The target is a Bacteroidales hemagglutinin, possibly a single domain of it: MATAAAADTARDQAWRGVNNYLTAMLAHPDEEKRTLARMFKDEFDKYGDPTNLSQTEESGVLHNLLQDTRSYASHLTEPIYLDAWLNDLNAKEEAFLEAVAARNRSEASRAARIGQVKETRTAAETAYRTLVDTVNALALLNGDADYADFIDHVNAMIDRQKQVIKTRATNHAKKKEDEKPGELS

The starting design is a 71-residue minibinder: NMTDKQLMLKAFIEFLRMVERFLEDLGEPPDDDDEEIRDDLKFFRELAEAIREFREKLEKKLEEELDDDDD

Folding the sequences together gives this model.
């Protein structure tokens, strides 16, 4: 299954393909083909170029455009043979909608993982205090060289992570200056 | 027979093992685009590795103390 971004690109390509085909057919030497091309091109022109719209707006335009072309179903085959082009555009829009749905399901799974990470930060802070207290007690009983080395190592790791989190908070504040401060400490 | 000190060390070793398992159960970082979550998961994995190395040293020290029965 294509990503939503890849499916969006593919439907843009399909729209441009149909639009370009219709534009070329406006110059076709056969009068009947020119007349039909004008009819379908007028439907395309009614909606403009949707490829620069937001993804949701583009889907709305494509749905309406495809629905309007069905009003001319008797003209989709001979002599202009637009059916293959419109079927492809419709398939690309359906693939886009499915890619968005798959992304939304994946984002829900990621939200659950984000919750796990937040709970783990909370638990880790509690466990860290218990860990330090226990290591200090054992250092008094067993000597402190390996215990001191471990404390120094973990403290360095935690200090680095605190700076990462602080930098994240600073970067988020720069991007969204009017948001309320969160509790990040 | 273990001393109270050795029992405390053994209990601490088991606590460390529980913390390691918890951190490992969070899983591997996804290849998704959320860099902050990937970095947090990497930190937890690095922490689990540091704890494992320390626990293994403590297990070796406890084994050595049990073999050294003089004095």
């Amino acid at each position: 299954m294509a990503t939503a971004a890849a499916a969006d690109t593919a439907r843009d390509q399909a729209w441009r393909g149909v639009n370009n085909y219709l534009t070329a057919m406006l110059a076709h030497p056969d009068e009947e083909k020119r007349t039909l091309a004008r009819m379908f091109k007028d439907e395309f022109d009614k909606y403009g170029d949707p490829t620069n719209l937001s993804q949701t707006e583009e889907s709305g335009v494509l749905h309406n455009l495809l629905q309007d072309t069905r009003s001319y179903a008797s003209h989709l085959t001979e002599p202009i043979y637009l059916d293959a082009w419109l079927n492809d555009l419709n398939a690309k829009e359906e693939a886009f909608l499915e890619a968005v749905a798959a992304r939304n399901r994946s984002e829900a799974s990621r939200a659950a993982r984000i919750g796990q990470v937040k709970e783990t930060r909370t638990a880790a802070e509690t466990a860290y205090r218990t860990l330090v207290d226990t290591v200090n007690a054992l250092a008094l009983l067993n000597g402190d060289a390996d215990y001191a080395d471990f404390i120094d190592h973990v403290n360095a790791m935690i200090d680095r992570q605190k700076q990462v989190i602080k930098t994240r908070a600073t970067n988020h504040a720069k991007k969204k200056e009017d948001e309320k401060p969160g509790e990040l400490s | 027979n273990m001393t109270d000190k050795q029992l405390m060390l053994k209990a601490f070793i088991e606590f460390l093992r529980m913390v390691e398992r918890f951190l490992e159960d969070l899983g591997e970082p996804p290849d998704d685009d959320d860099e902050e979550i990937r970095d947090d998961l990497k930190f937890f994995r690095e922490l689990a590795e540091a704890i494992r190395e320390f626990r293994e040293k403590l297990e070796k020290k406890l084994e050595e103390e049990l073999d050294d029965d003089d004095d």

The binder sets two helices and their connecting loop against a mostly helical site. Here the target offers a hydrophobic stretch (L131, V135, L138, Y147, F150, M157) and a group of arginines (R110, R113, R121, R168). Every structure and binding effect below comes from a computer model's assessment, and none is measured.

## Mutant 1

What does F15Y, in the binder's first helix, do?

It is predicted to improve binding. F15 only grazes target L131, whereas Y15 rests against it, so the gain may reflect a better-seated ring. This mutant becomes the parent sequence.

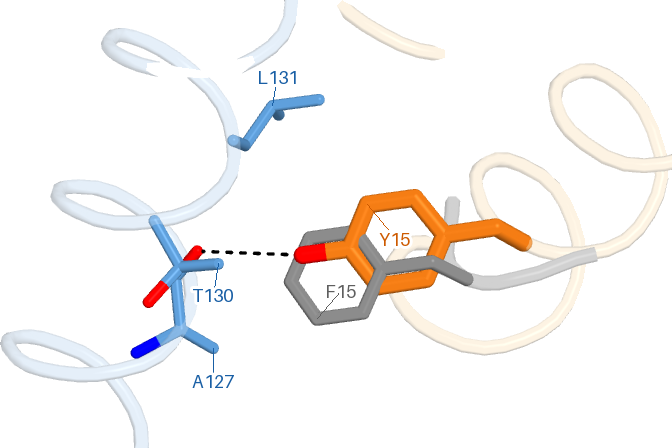
F15Y near target A127, T130 and L131, with the old side chain gray, the new one orange and target residues blue. Each close-up shows one of several predicted models, with close polar atoms joined by dashes; the text counts only contacts that most of the models share.

## Mutant 2

How does F12L/L41R compare?

Predicted affinity is much higher, and both substitutions carry forward. Leucine 12 keeps the phenylalanine's contacts with target L138 and Y147 but gives up L131, T134 and V135. Binder Y15, V19 and L23 gain packing, so the smaller residue may let the first helix settle. Position 41, in the second helix, has no lasting contact either way, though its contribution cannot be separated.

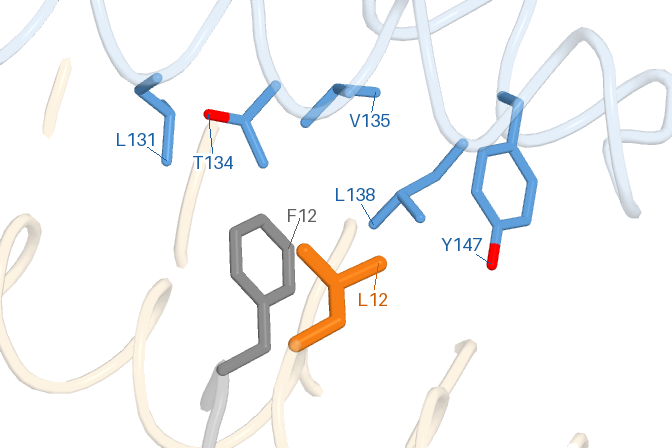
F12L with target L131, T134, V135, L138 and Y147.

## Mutant 3

What follows from D40M in the second helix?

This mutant is expected to be a much weaker binder. D40 forms salt bridges with target R121 and R168 and a hydrogen bond with Q161. Methionine merely packs against target V117, which probably cannot repay the lost charge pairing.

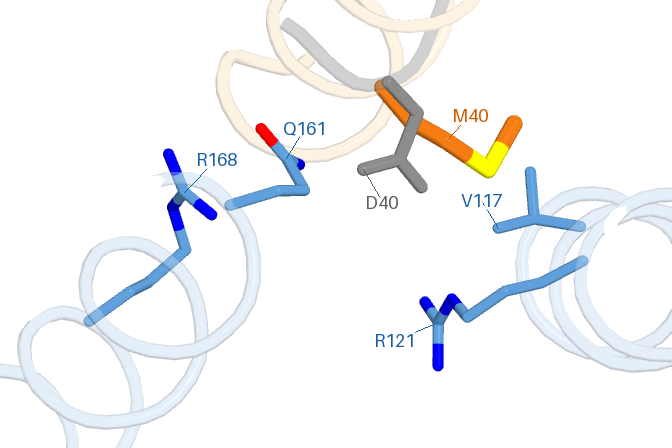
D40M with target V117, R121, Q161 and R168.

## Mutant 4

What about L9F/I37E, one substitution in each helix?

The pair is expected to hurt. Position 9 stays marginal to the interface, while position 37 trades packing on target R113 and V117 for a glancing contact with I114. That spot may suit a hydrophobic residue despite the nearby arginines, but neither substitution is tested alone.

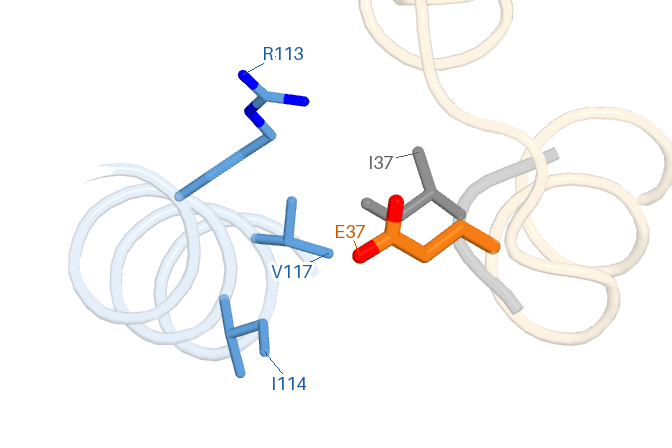
I37E with target R113, I114 and V117.

## Mutant 5

How does the loop respond to D33P?

The substitution is predicted to be harmless, with no gain. Neither residue holds a steady contact with the target, and the parent sequence stays.

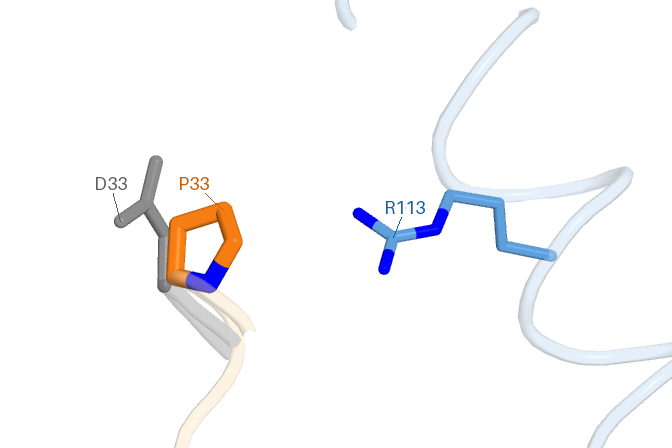
D33P near target R113.

## Mutant 6

What is the effect of D25A/D40M?

It is predicted to impair binding severely. Position 25, in the first helix, is out of steady contact before and after. Binder M40 lies against target R121 without aspartate's salt bridges or hydrogen bond, and D40M alone already produces a large predicted loss.

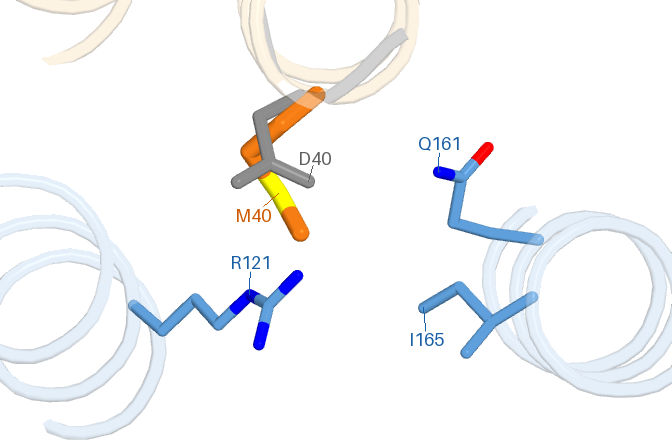
D40M with target R121, Q161 and I165, the old binder overlaid on the new pose.

## Mutant 7

How does K57P fare in the second helix?

Predicted affinity is far lower. Lysine's packing and salt bridge with target D146 disappear. Proline also lacks the backbone NH that a helix needs, so distortion may add to the cost.

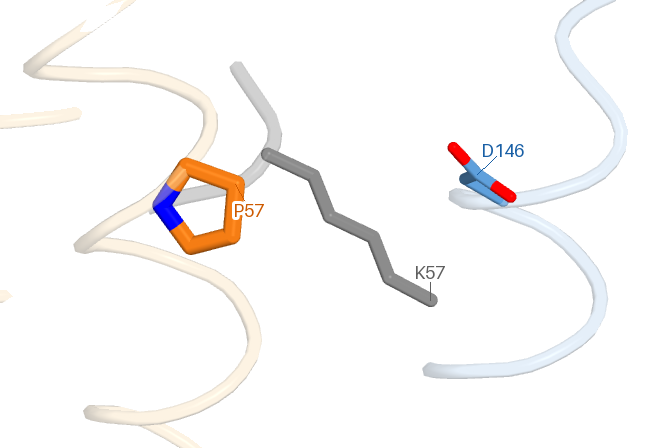
K57P beside target D146.

## Mutant 8

What happens with L16Q/F54M?

It is predicted to be very harmful. In the first helix, polar Q16 loses leucine's contact with target L131. In the second, M54 still reaches target D146, Y147 and F150 but loses V135. The binder shifts, plausibly because its hydrophobic face is eroded, though either substitution could be responsible.

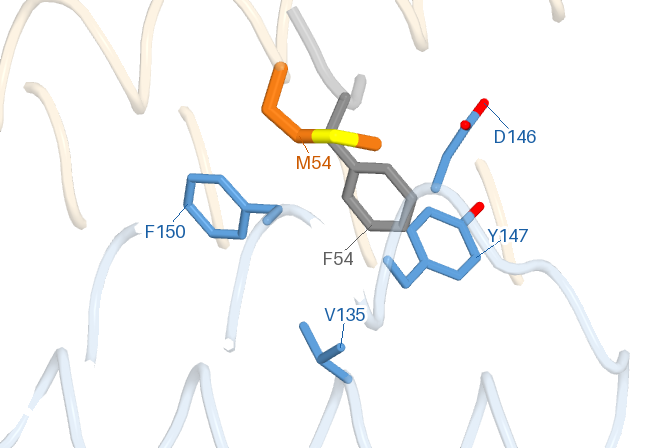
F54M with target V135, D146, Y147 and F150.

## Mutant 9

What does F43L/F44Y do in the second helix?

Predicted affinity is about the same, so the parent sequence stays. Binder L43 retains target M157 and Q161 but loses Y128 and I158, while Y44 retains A124 but loses T120. The contacts do not explain why this thinner packing is tolerated.

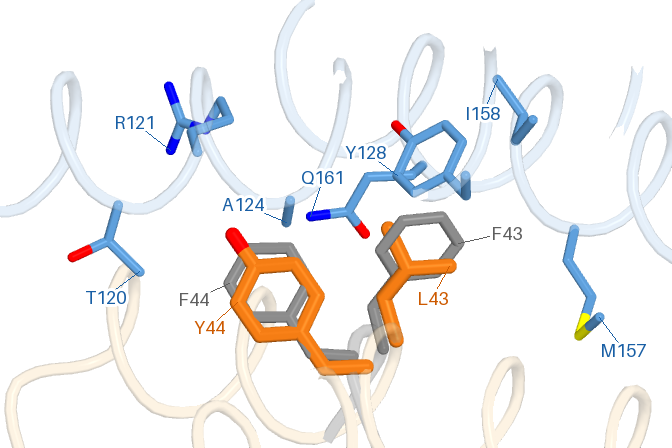
F43L/F44Y with target T120, R121, A124, Y128, M157, I158 and Q161.

## Mutant 10

How does D25A/E28A compare with the parent sequence?

It is expected neither to help nor to hurt, and is not kept. Two acids without steady contacts become alanines: A25 meets target L97, and A28, in the loop, meets target A101 and hydrogen bonds to N104 through its backbone. Binder K57 loses its salt bridge to target D146, so added contacts need not mean a net gain.

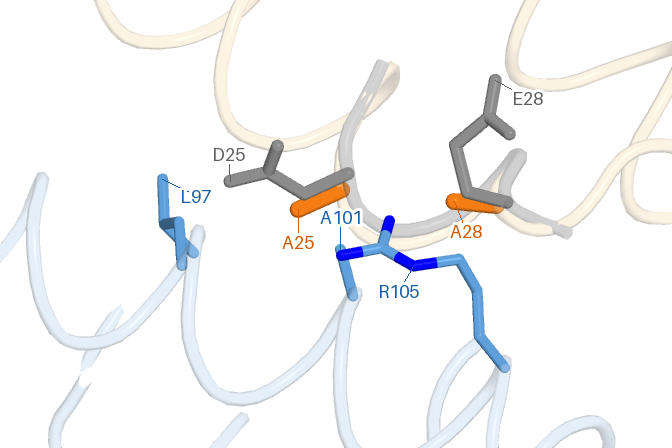
D25A/E28A with target L97, A101 and R105, the old binder overlaid on the new pose.

## Mutant 11

What comes of P29N in the loop?

It is predicted to be harmless but is not retained. Neither proline nor asparagine engages the target steadily here, which may explain the indifference.

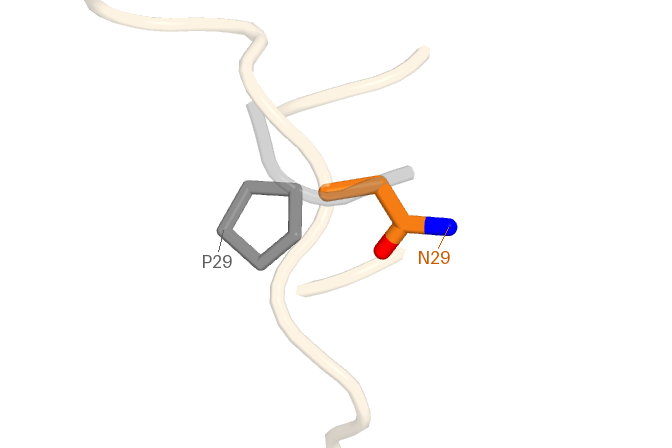
P29N, with no target residue close enough to draw.

## Mutant 12

What is expected of L12I/D40T?

It is expected to hurt badly. Binder I12 keeps target L138 but loses Y147. T40 packs on target V117 and R121, giving up the salt bridges and the hydrogen bond to Q161. As with methionine, the missing charge is a likely cause, although L12I may contribute.

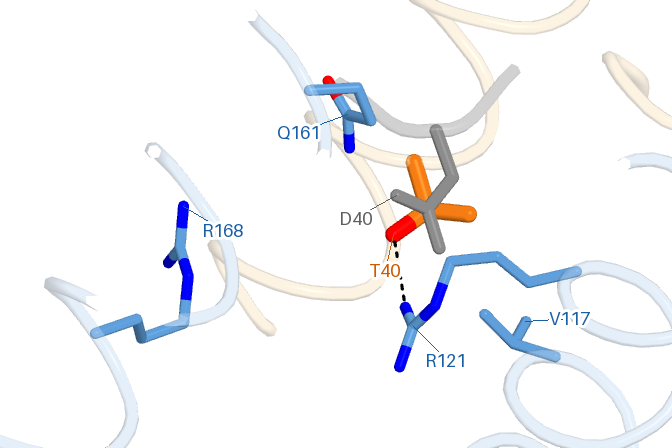
D40T with target V117, R121, Q161 and R168.

## Mutant 13

How do D25A and F44Y behave together?

The combination is predicted to be helpful and becomes the parent sequence. Binder A25 gains nonpolar contact with target L97, and Y44 preserves packing on T120 and A124. The first helix also reaches further, with Y15 meeting target Q67 and R21 pairing with target E94. Each substitution appeared earlier in a neutral pair, so neither earns sole credit.

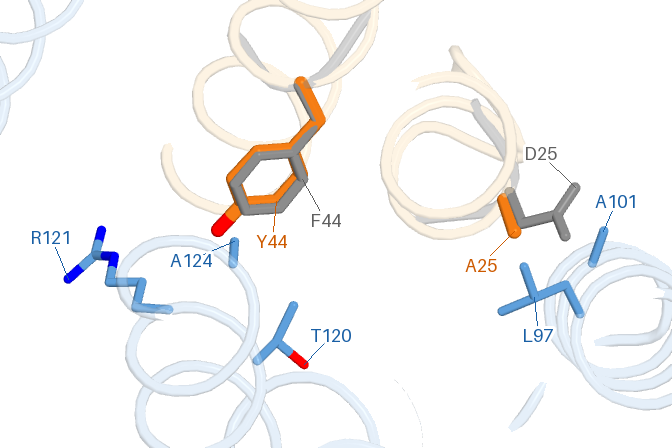
D25A/F44Y with target L97, A101, T120, R121 and A124, the old binder overlaid on the new pose.

## Mutant 14

What does F22L/L23R do to the first helix's interface?

It is predicted to impair binding greatly. Binder F22 spans target T56, S59, H63, L97, A123 and A127, whereas leucine reaches only A123 and A124. R23 loses leucine's faint contact with target A124, and the binder shifts. Losing the broad aromatic anchor is a plausible cause, but the added charge may also matter.

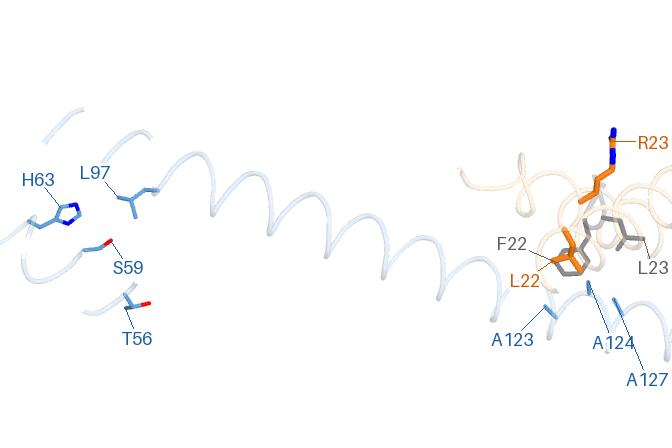
F22L/L23R with target T56, S59, H63, L97, A123, A124 and A127.

## Mutant 15

How does L12M/Y44E turn out?

It is expected to be a far weaker binder. Binder M12 keeps target L138 and gains T134 and V135 but loses Y147. E44 only brushes target T120, R121 and A124, forming no salt bridge to replace the ring's packing. Either change could account for the drop.

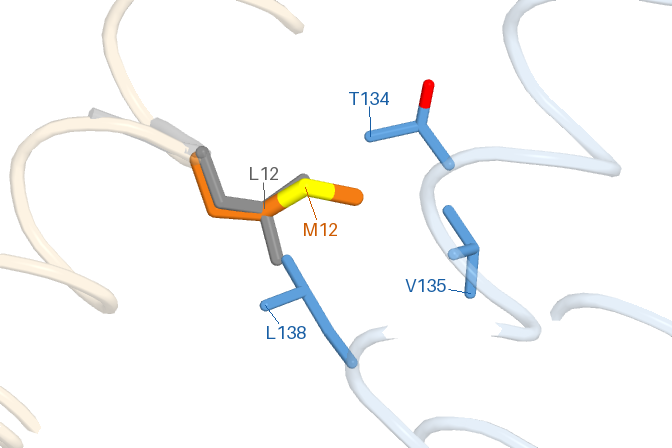
L12M with target T134, V135 and L138, the old binder overlaid on the new pose.

## Mutant 16

What does D33P do in the current parent sequence?

Predicted affinity is again essentially unchanged, and the substitution is not kept. This time D33 has a salt bridge with target R113 to lose, and proline hardly touches that residue. Binder R41 is no longer close to R113, perhaps offsetting the loss by easing repulsion.

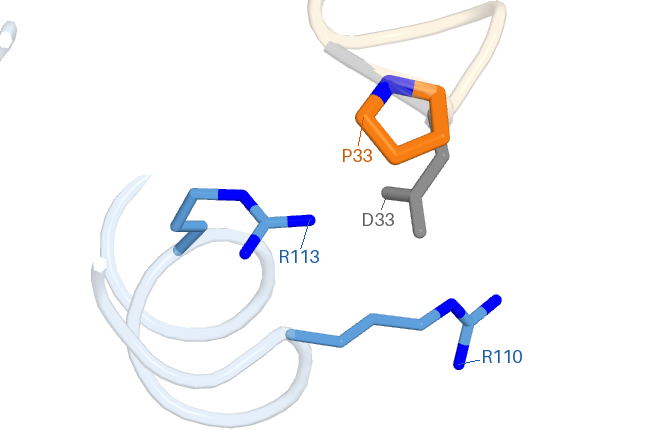
D33P with target R110 and R113.

## Mutant 17

What is the effect of M18Q in the first helix?

It is predicted to be harmless, without displacing the parent sequence. Glutamine packs against target H63 as methionine does, suggesting that this spot accepts a polar side chain of similar length.

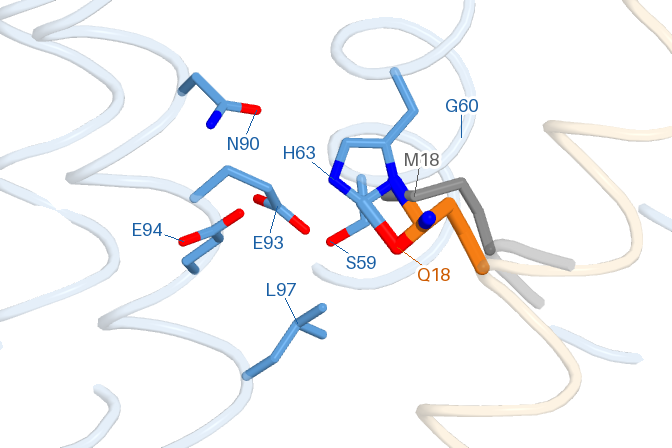
M18Q with target S59, G60, H63, N90, E93, E94 and L97.

## What the target wants

The best design is mutant 13, which carries F12L/F15Y/D25A/L41R/F44Y and has much higher predicted affinity than the starting design.

Its sequence is: NMTDKQLMLKALIEYLRMVERFLEALGEPPDDDDEEIRDDRKFYRELAEAIREFREKLEKKLEEELDDDDD

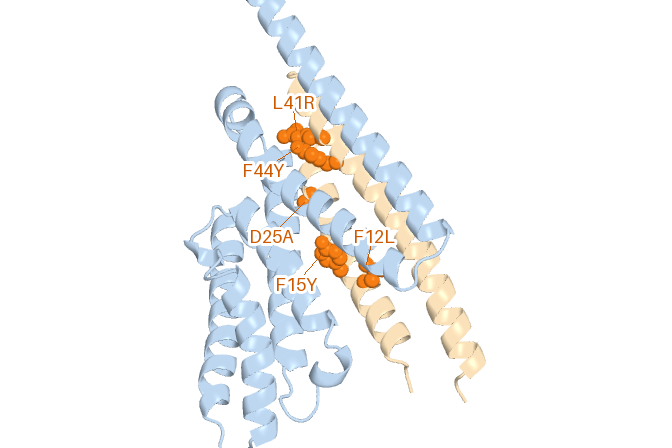
The final complex, with the target pale blue, the binder pale orange and side chains differing from the start as orange spheres.

The predictions favor a continuous hydrophobic face. On the binder's first helix, that means L12 against target L138 and Y147, Y15 and L16 against L131, aromatic F22 between H63 and A127, and small A25 beside L97. On the second helix, it means I37 against target V117, a ring at 44 over T120 and A124, and F54 against V135, Y147 and F150. Most of these preferences are inferred from paired substitutions and are less certain than those for Y15 and D40.

Among charged residues, the predictions most clearly favor aspartate at binder position 40, facing target R121 and Q161. Binder positions 18, 29 and 33 tolerate the changes tried. The predictions argue against removing the charge at 40, putting proline in the helix at 57, and replacing packed hydrophobic residues at 16, 37 or 44 with polar or charged ones, even where a target arginine lies nearby.